# Designing a minibinder against a Pseudoalteromonas orphan protein

The binder covers a surface of this Pseudoalteromonas orphan protein that takes in one face of a helix and the neighboring strands and loops. Every structure and binding effect described here is computed, and none is measured.

Target sequence: MIKNPIMRVLALALCVLLSTKFANAHALPGSELTLTEQPNNTLGLKLSFALEDLIIAAPSLSSLDGAQIDQPLHAKVLNKLNNYLHSHMALLNDAQPLPITLNHAEVNLVHNSHVGFYRSVLIELSAPLNNQSELFPMSLHYDVIMHEVRNHRAIVYWQKSDSSLVKLASFSYKKPQGEPVFYVLEKQ

The starting binder has 63 residues and three helices: MKTVKKHFSIKGLKSMLDYQESNIEQIENNPDLSEEEKEEAKKHRKAMMRFLRRVLKEKEEEQ

Folding the sequences together gives this model.
């Protein structure tokens, strides 16, 4: 037993510091949303996040736990995923909603240096663009997974024509006064 | 990061409300959702619509 009061405080401080490192080692990667311009006045959206976090946040999607790796999701579960996404994300341009279409989703085995291998859900969506309007600024509502997994974060990228990425936003869960939040995505 | 509550136009708010109403009809007609899943999904849409209606009323009173 450590009897010195100063040594007890130092030991407690060390335990707190070590505890924060363990918490970081257990967190799965957050959401990544990559926006890109595609042919025919189309905005492409590529969204990814951890499958385990999704199932926690949306138990109605628990059948995804049996999904085959690197295979397109079956139509029934894809419909359920689409419904969930539309409940938790919306995109606006020039004060108008951009109707988002879910085109493809699959589960992949992915490696991260902090957590090792984990299952990621990769989702491809699109939205039509109005060629008479500036694309930026856009407004994004997004709380996918975050509504239940509060340490889940999101990063939004713009992918340029040369494939390089520019970060447009990074955020965590916010719901001031129980109200949805819209983030401004500005041209960088 | 800015929140955009003040950037909503009256036209944009009305368009979002119409979009949410269309989504409710799509939910009702979705054969892959159980009745419980339909009610949960509509609850989310209705919550968004309540927020949008409140902001719209505030905007119209500012005119």
């Amino acid at each position: 037993m450590i009897k010195n009061p100063i040594m007890r405080v130092l030991a407690l401080a060390l335990c707190v510091l070590l505890s924060t490192k363990f918490a970081n080692a257990h967190a799965l990667p957050g959401s990544e949303l990559t926006l890109t311009e595609q042919p025919n006045n189309t905005l492409g959206l590529k969204l990814s996040f951890a499958l385990e976090d999704l199932i926690i946040a949306a138990p109605s999607l628990s059948s995804l736990d049996g999904a085959q790796i690197d295979q397109p999701l079956h139509a029934k579960v894809l419909n359920k995923l689409n419904n969930y996404l539309h409940s938790h994300m919306a995109l606006l341009n020039d004060a108008q909603p951009l109707p988002i279409t879910l085109n493809h989703a699959e589960v992949n085995l992915v490696h991260n240096s902090h957590v090792g291998f984990y299952r990621s859900v990769l989702i491809e969506l699109s939205a039509p663009l109005n060629n008479q309007s500036e694309l930026f600024p856009m407004s994004l509502h997004y709380d996918v997974i975050m509504h239940e997994v509060r340490n889940h974060r999101a990063i939004v990228y713009w992918q340029k024509s040369d494939s390089s990425l520019v970060k447009l936003a990074s955020f965590s869960y916010k719901k001031p006064q129980g109200e949805p939040v819209f983030y401004v995505l500005e041209k960088q | 990061m800015k929140t955009v509550k003040k950037h909503f136009s009256i036209k944009g708010l009305k368009s979002m409300l119409d979009y949410q109403e269309s989504n409710i009809e799509q939910i009702e007609n979705n054969p892959d959702l159980s009745e419980e899943e339909k009610e949960e999904a509509k609850k989310h849409r209705k919550a968004m619509m309540r927020f949008l209606r409140r902001v719209l009323k505030e905007k119209e009173e500012e005119q």

Each design is made from the reference, the best design so far, and compared with it. Mutations are always in the binder.

## The central faces of binder helices 2 and 3

Q: Does Y19->L weaken the interaction between binder and target?

A: Yes, in the prediction. Y19, in helix 2, rests on target P97 and P99, whereas the leucine design has no reliable placement. Aromatic rings stack well against prolines, which leucine probably cannot match.

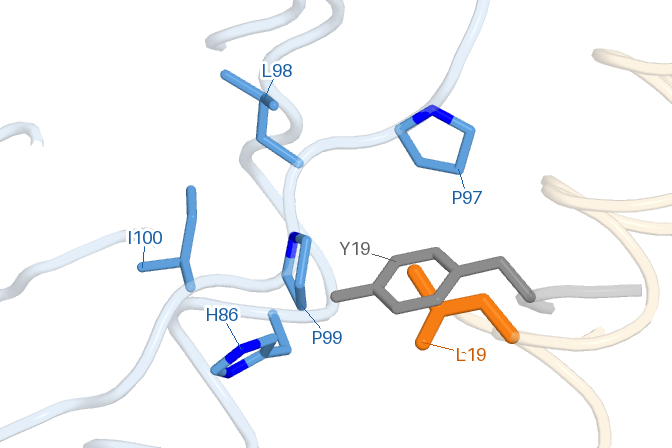
Y19->L near target P97 and P99, with the old side chain gray, the new one orange and target residues blue. These views use one predicted model apiece and draw its polar contacts as dashes; a bond that most other predictions lack is treated as absent in the text.

Q: Does M48->L help, hurt or make no difference?

A: It is predicted to hurt. M48, in helix 3, lies against target H141, P180 and F182, and with leucine the docking becomes uncertain. A flexible, unbranched chain may fit here better than a branched one.

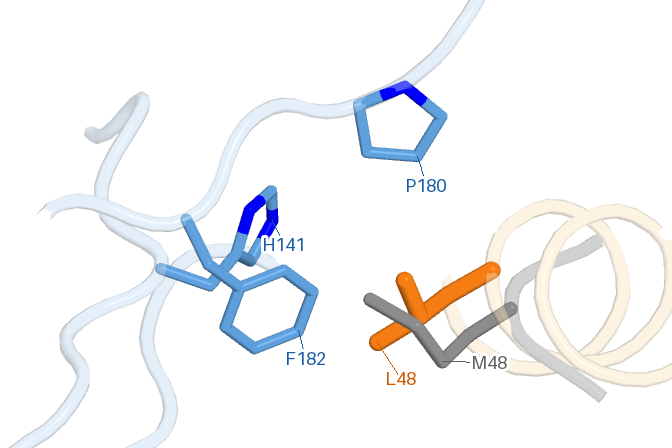
M48->L with target H141, P180 and F182.

Q: Is A41->S beneficial, detrimental or neutral?

A: Beneficial, as modelled. A41, in helix 3, only grazes target N83 and S87. Serine adds a hydroxyl with little bulk and hydrogen-bonds to N83, the likely source of the gain. Binder M16 also gains contact with target F182. This design becomes the reference.

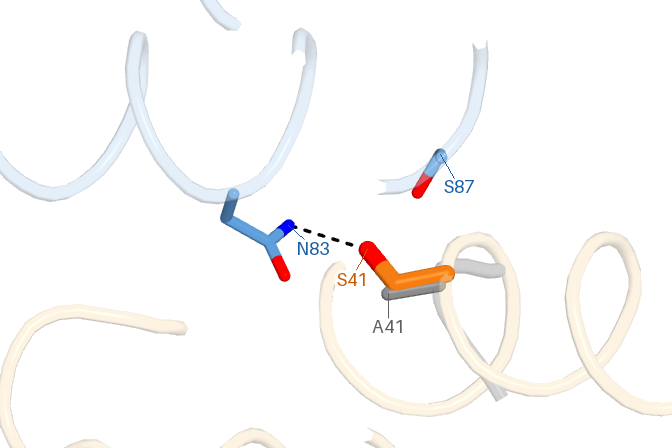
A41->S beside target N83 and S87.

Q: With S41 in place, does M48->L improve binding, or is it a liability?

A: It is a predicted liability. Methionine's packing against target H141, P180 and F182 again gives way to an uncertain complex, so S41 does not rescue the mutation.

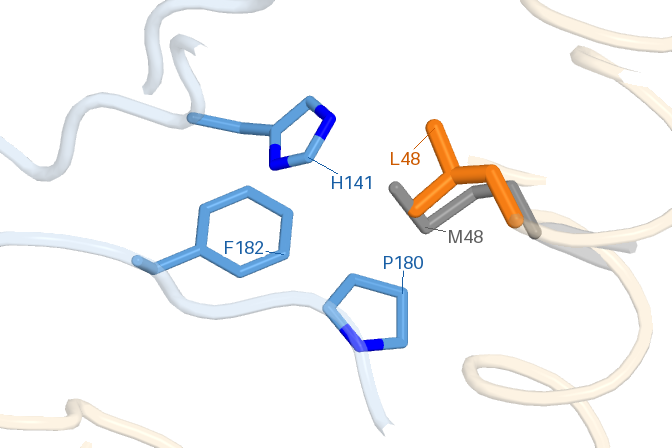
M48->L beside target H141, P180 and F182.

Q: Does E37->P weaken the interaction?

A: Yes, the computed loss is large. E37, in helix 3, touches target S60 and forms a salt bridge with K80. The proline design finds no dependable position. Proline removes the charge and may also disturb the helix.

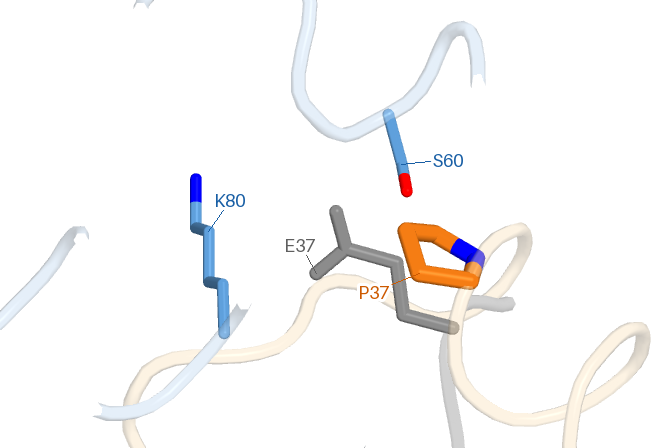
E37->P with target S60 and K80.

Q: How does M16->A rate: helpful, harmful or neutral?

A: Helpful, by prediction, and it is carried forward. M16, in helix 2, packs against target L92, P97 and F182, while alanine just brushes P97. Lost contacts do not explain a gain, though alanine favors helices and might relieve crowding.

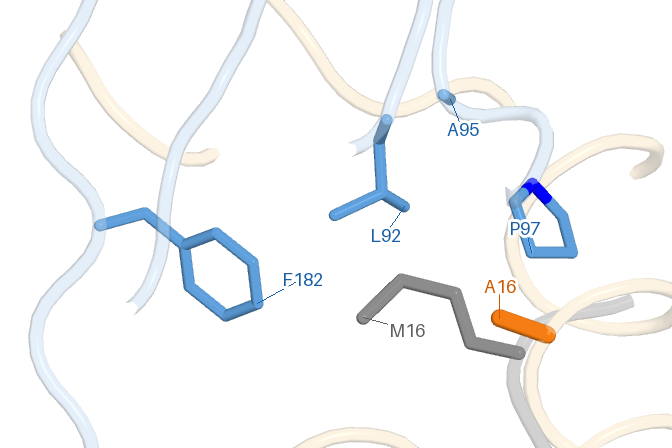
M16->A near target L92, P97 and F182.

Q: Which label fits H44->E: beneficial, detrimental or neutral?

A: Detrimental, in the model. Both side chains reach from helix 3 to target S87 and H88, so the contacts leave the result unexplained. The site may prefer a ring to a negative charge.

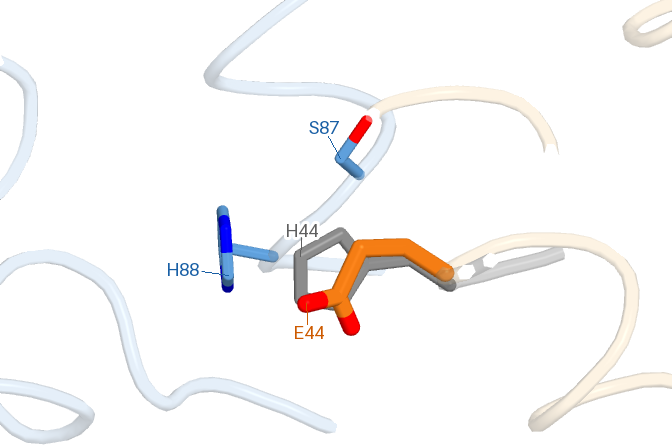
H44->E against target S87 and H88.

## Across the binder's helices and loop

Q: Together, do G12->W, L33->N and S41->E improve binding, or are they a liability?

A: They are a large predicted liability. In the reference, G12 of helix 2 skims target A95 and Q96, loop residue L33 leans on N83, and S41 hydrogen-bonds to N83. The new design cannot be placed reliably. Added bulk, lost nonpolar packing and a new charge could all contribute, but none can be singled out.

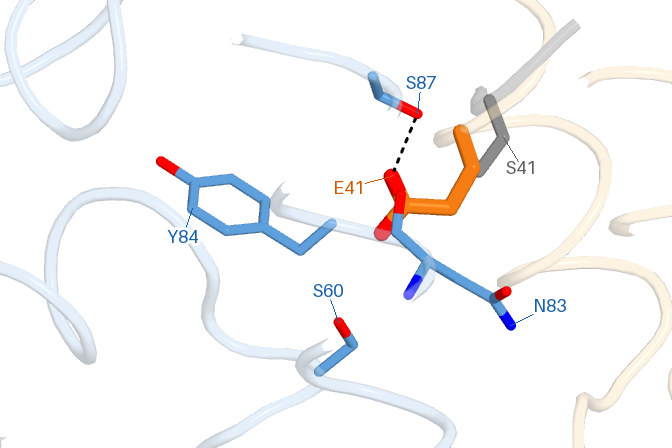
S41->E near target N83, Y84 and S87.

Q: Does H7->L weaken the interaction?

A: Yes, it is expected to. In helix 1, histidine and leucine both meet target P137 and V184, so the contacts offer no explanation. A more hydrophobic side chain is not automatically better, even beside nonpolar partners.

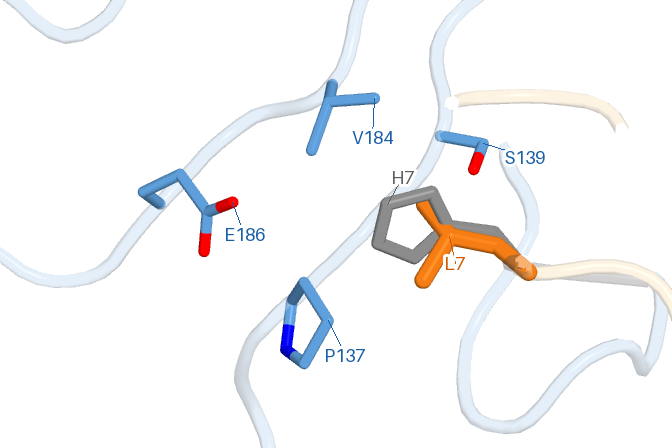
H7->L with target P137 and V184.

Q: Does E37->N help, hurt or leave things unchanged?

A: It hurts badly in the prediction. Glutamate touches target S60 and pairs with K80, but the shorter, neutral asparagine leaves the binding arrangement in doubt. Proline fares similarly, suggesting that the salt bridge matters, although both replacements are also poorer helix formers.

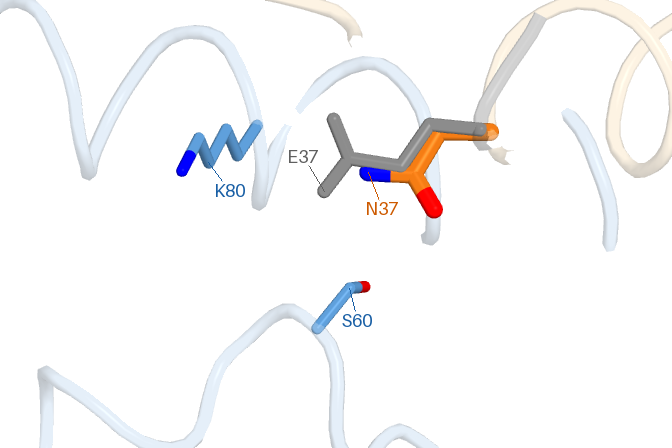
E37->N beside target S60 and K80.

Q: Would M48->Y be called beneficial, detrimental or neutral?

A: Strongly detrimental, as computed. Methionine fits against target H141, P180 and F182, while tyrosine yields no trustworthy complex. Taken with leucine, this suggests that the site needs a slender, adaptable chain.

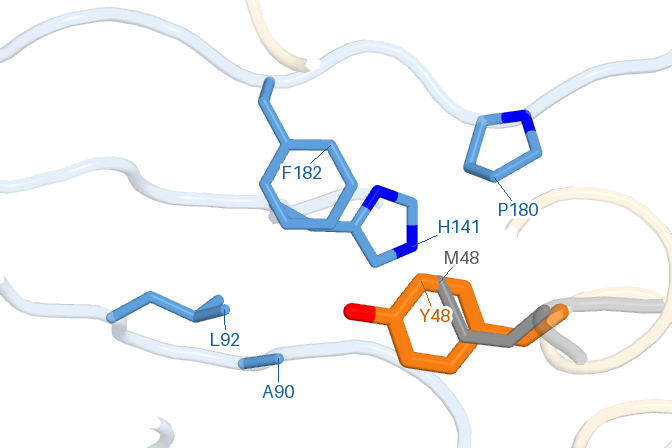
M48->Y among target H141, P180 and F182.

Q: Is N23->E an improvement or a liability?

A: It improves predicted binding and joins the reference. N23, in helix 2, makes no lasting target contact. The longer glutamate hydrogen-bonds to target H86, its carboxylate being a good acceptor for histidine. This plausibly outweighs the contacts lost between binder H7 and target P137, and between binder H44 and target H88.

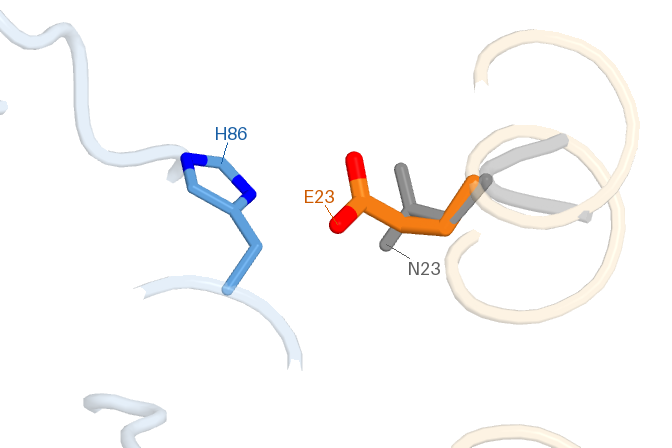
N23->E with target H86.

Q: Do T3->S, V4->A and R45->H together weaken the interaction?

A: No, the modelled interaction tightens greatly, and all three are carried forward. In helix 1, T3 has no steady partner, while S3 lightly touches target V184. V4 packs against F182 and V184, and A4 keeps only F182.

In helix 3, R45 lies against target H86 and hydrogen-bonds to its backbone, whereas H45 rests on S87. Binder H44 regains target H88. Smaller side chains may let the helices settle better, but the contacts do not clearly explain the gain, and no single mutation can take the credit.

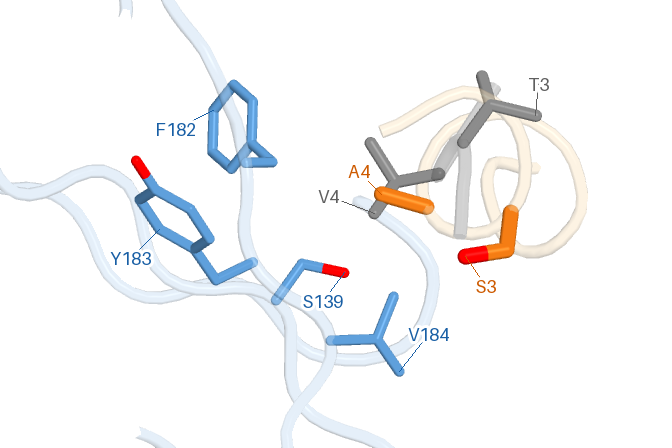
V4->A and T3->S near target F182, Y183 and V184.

## The target's proline-bearing loop and other contacts

Q: Is G12->K helpful, harmful or neutral?

A: Very harmful, according to the prediction. G12 now skims the target loop from D94 to P97, and with lysine the binder's position is unresolved. Lysine could in principle pair with D94, but there is probably too little room for it.

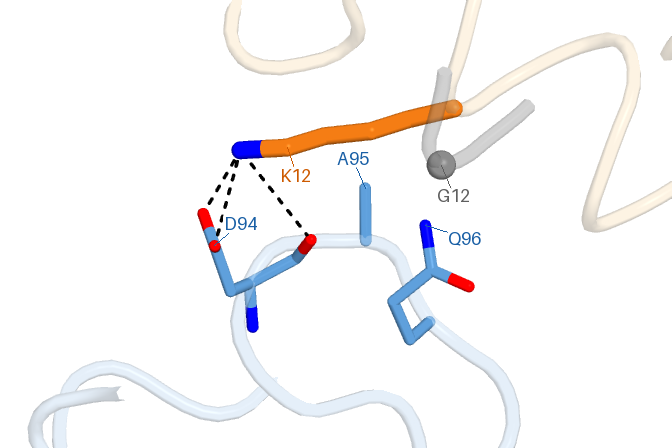
G12->K beside target D94, A95 and Q96.

Q: Is the combination of Y19->F, S41->L and R54->Y beneficial, detrimental or neutral?

A: It is predicted to be strongly detrimental. F19 keeps tyrosine's packing on target P97 and P99. L41 trades the N83 hydrogen bond for packing against N83 and Y84. In helix 3, R54 forms a salt bridge with target E179, while Y54 has no stable partner.

Binder N30, H44 and H45 gain hydrogen bonds to target N83, H88 and S87 respectively, while binder D32 and L33 lose packing on N79 and N83. Losing the polar pairings at 41 and 54 is a plausible cause, but the mutations are not tested separately.

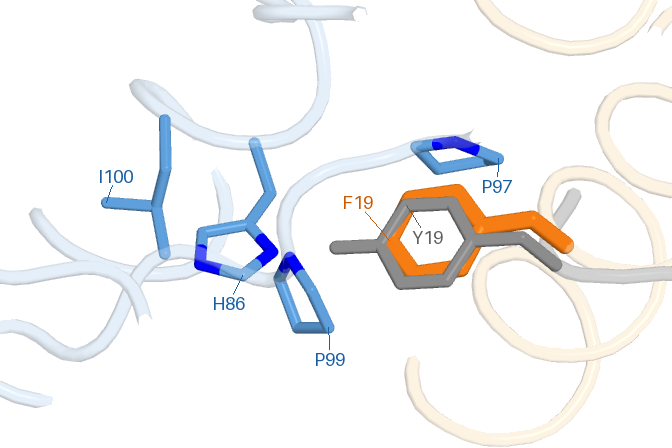
Y19->F near target P97 and P99.

Q: Does G12->Y improve binding, or is it a liability?

A: It is a major liability in the model. Where glycine only skims the loop, tyrosine packs against target L92, Q96 and P97. However, binder F8 loses target L92 and A95, and binder S15 loses its hydrogen bond to Q96. The ring seems to displace its neighbors, and every design with a large residue at 12 fares much worse.

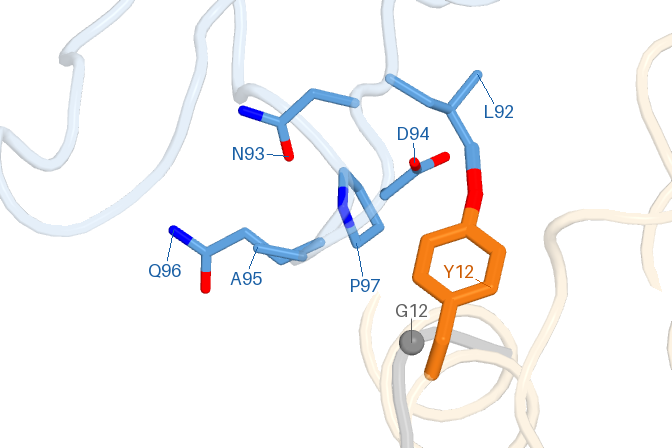
G12->Y among target L92, Q96 and P97.

## The interface as a whole

The best design carries T3->S, V4->A, M16->A, N23->E, A41->S and R45->H. It is predicted to bind far better than the start, with a confidently modelled interface.

Its sequence is: MKSAKKHFSIKGLKSALDYQESEIEQIENNPDLSEEEKEESKKHHKAMMRFLRRVLKEKEEEQ

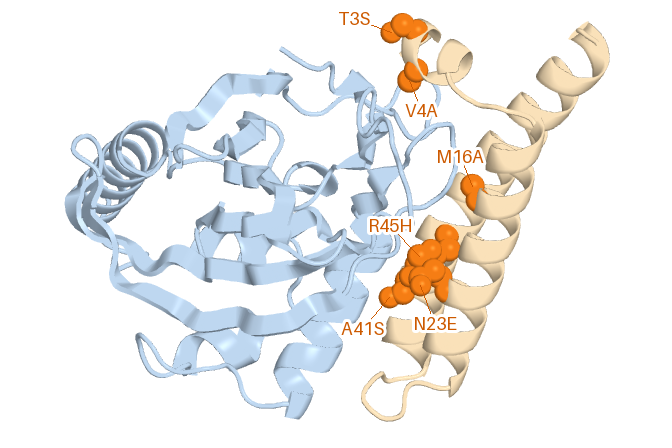
The whole final complex, with the target pale blue, the binder pale orange and side chains that differ from the start as orange spheres.

Along the target's helix, the predictions favor well-matched polar partners: binder E37 for K80, a small hydroxyl at 41 for N83, glutamate at 23 for H86, and histidine over glutamate at 44 for S87 and H88.

On the strands and loops, they favor flexible methionine at binder position 48 against target H141, P180 and F182, an aromatic ring at 19 against P97 and P99, and histidine over leucine at 7. Glycine at 12 and alanine at 16 suit the approach to the target loop. S3, A4 and H45 are supported only as a group. Binder F8, S15, F51 and the R54 salt bridge to target E179 also contribute contacts, though none is tested alone.

The predictions argue against bulk at 12, leucine at 19, branched or aromatic replacements at 48, and loss of the glutamate at 37. Extra packing is not worth having if it displaces a neighbor's interactions.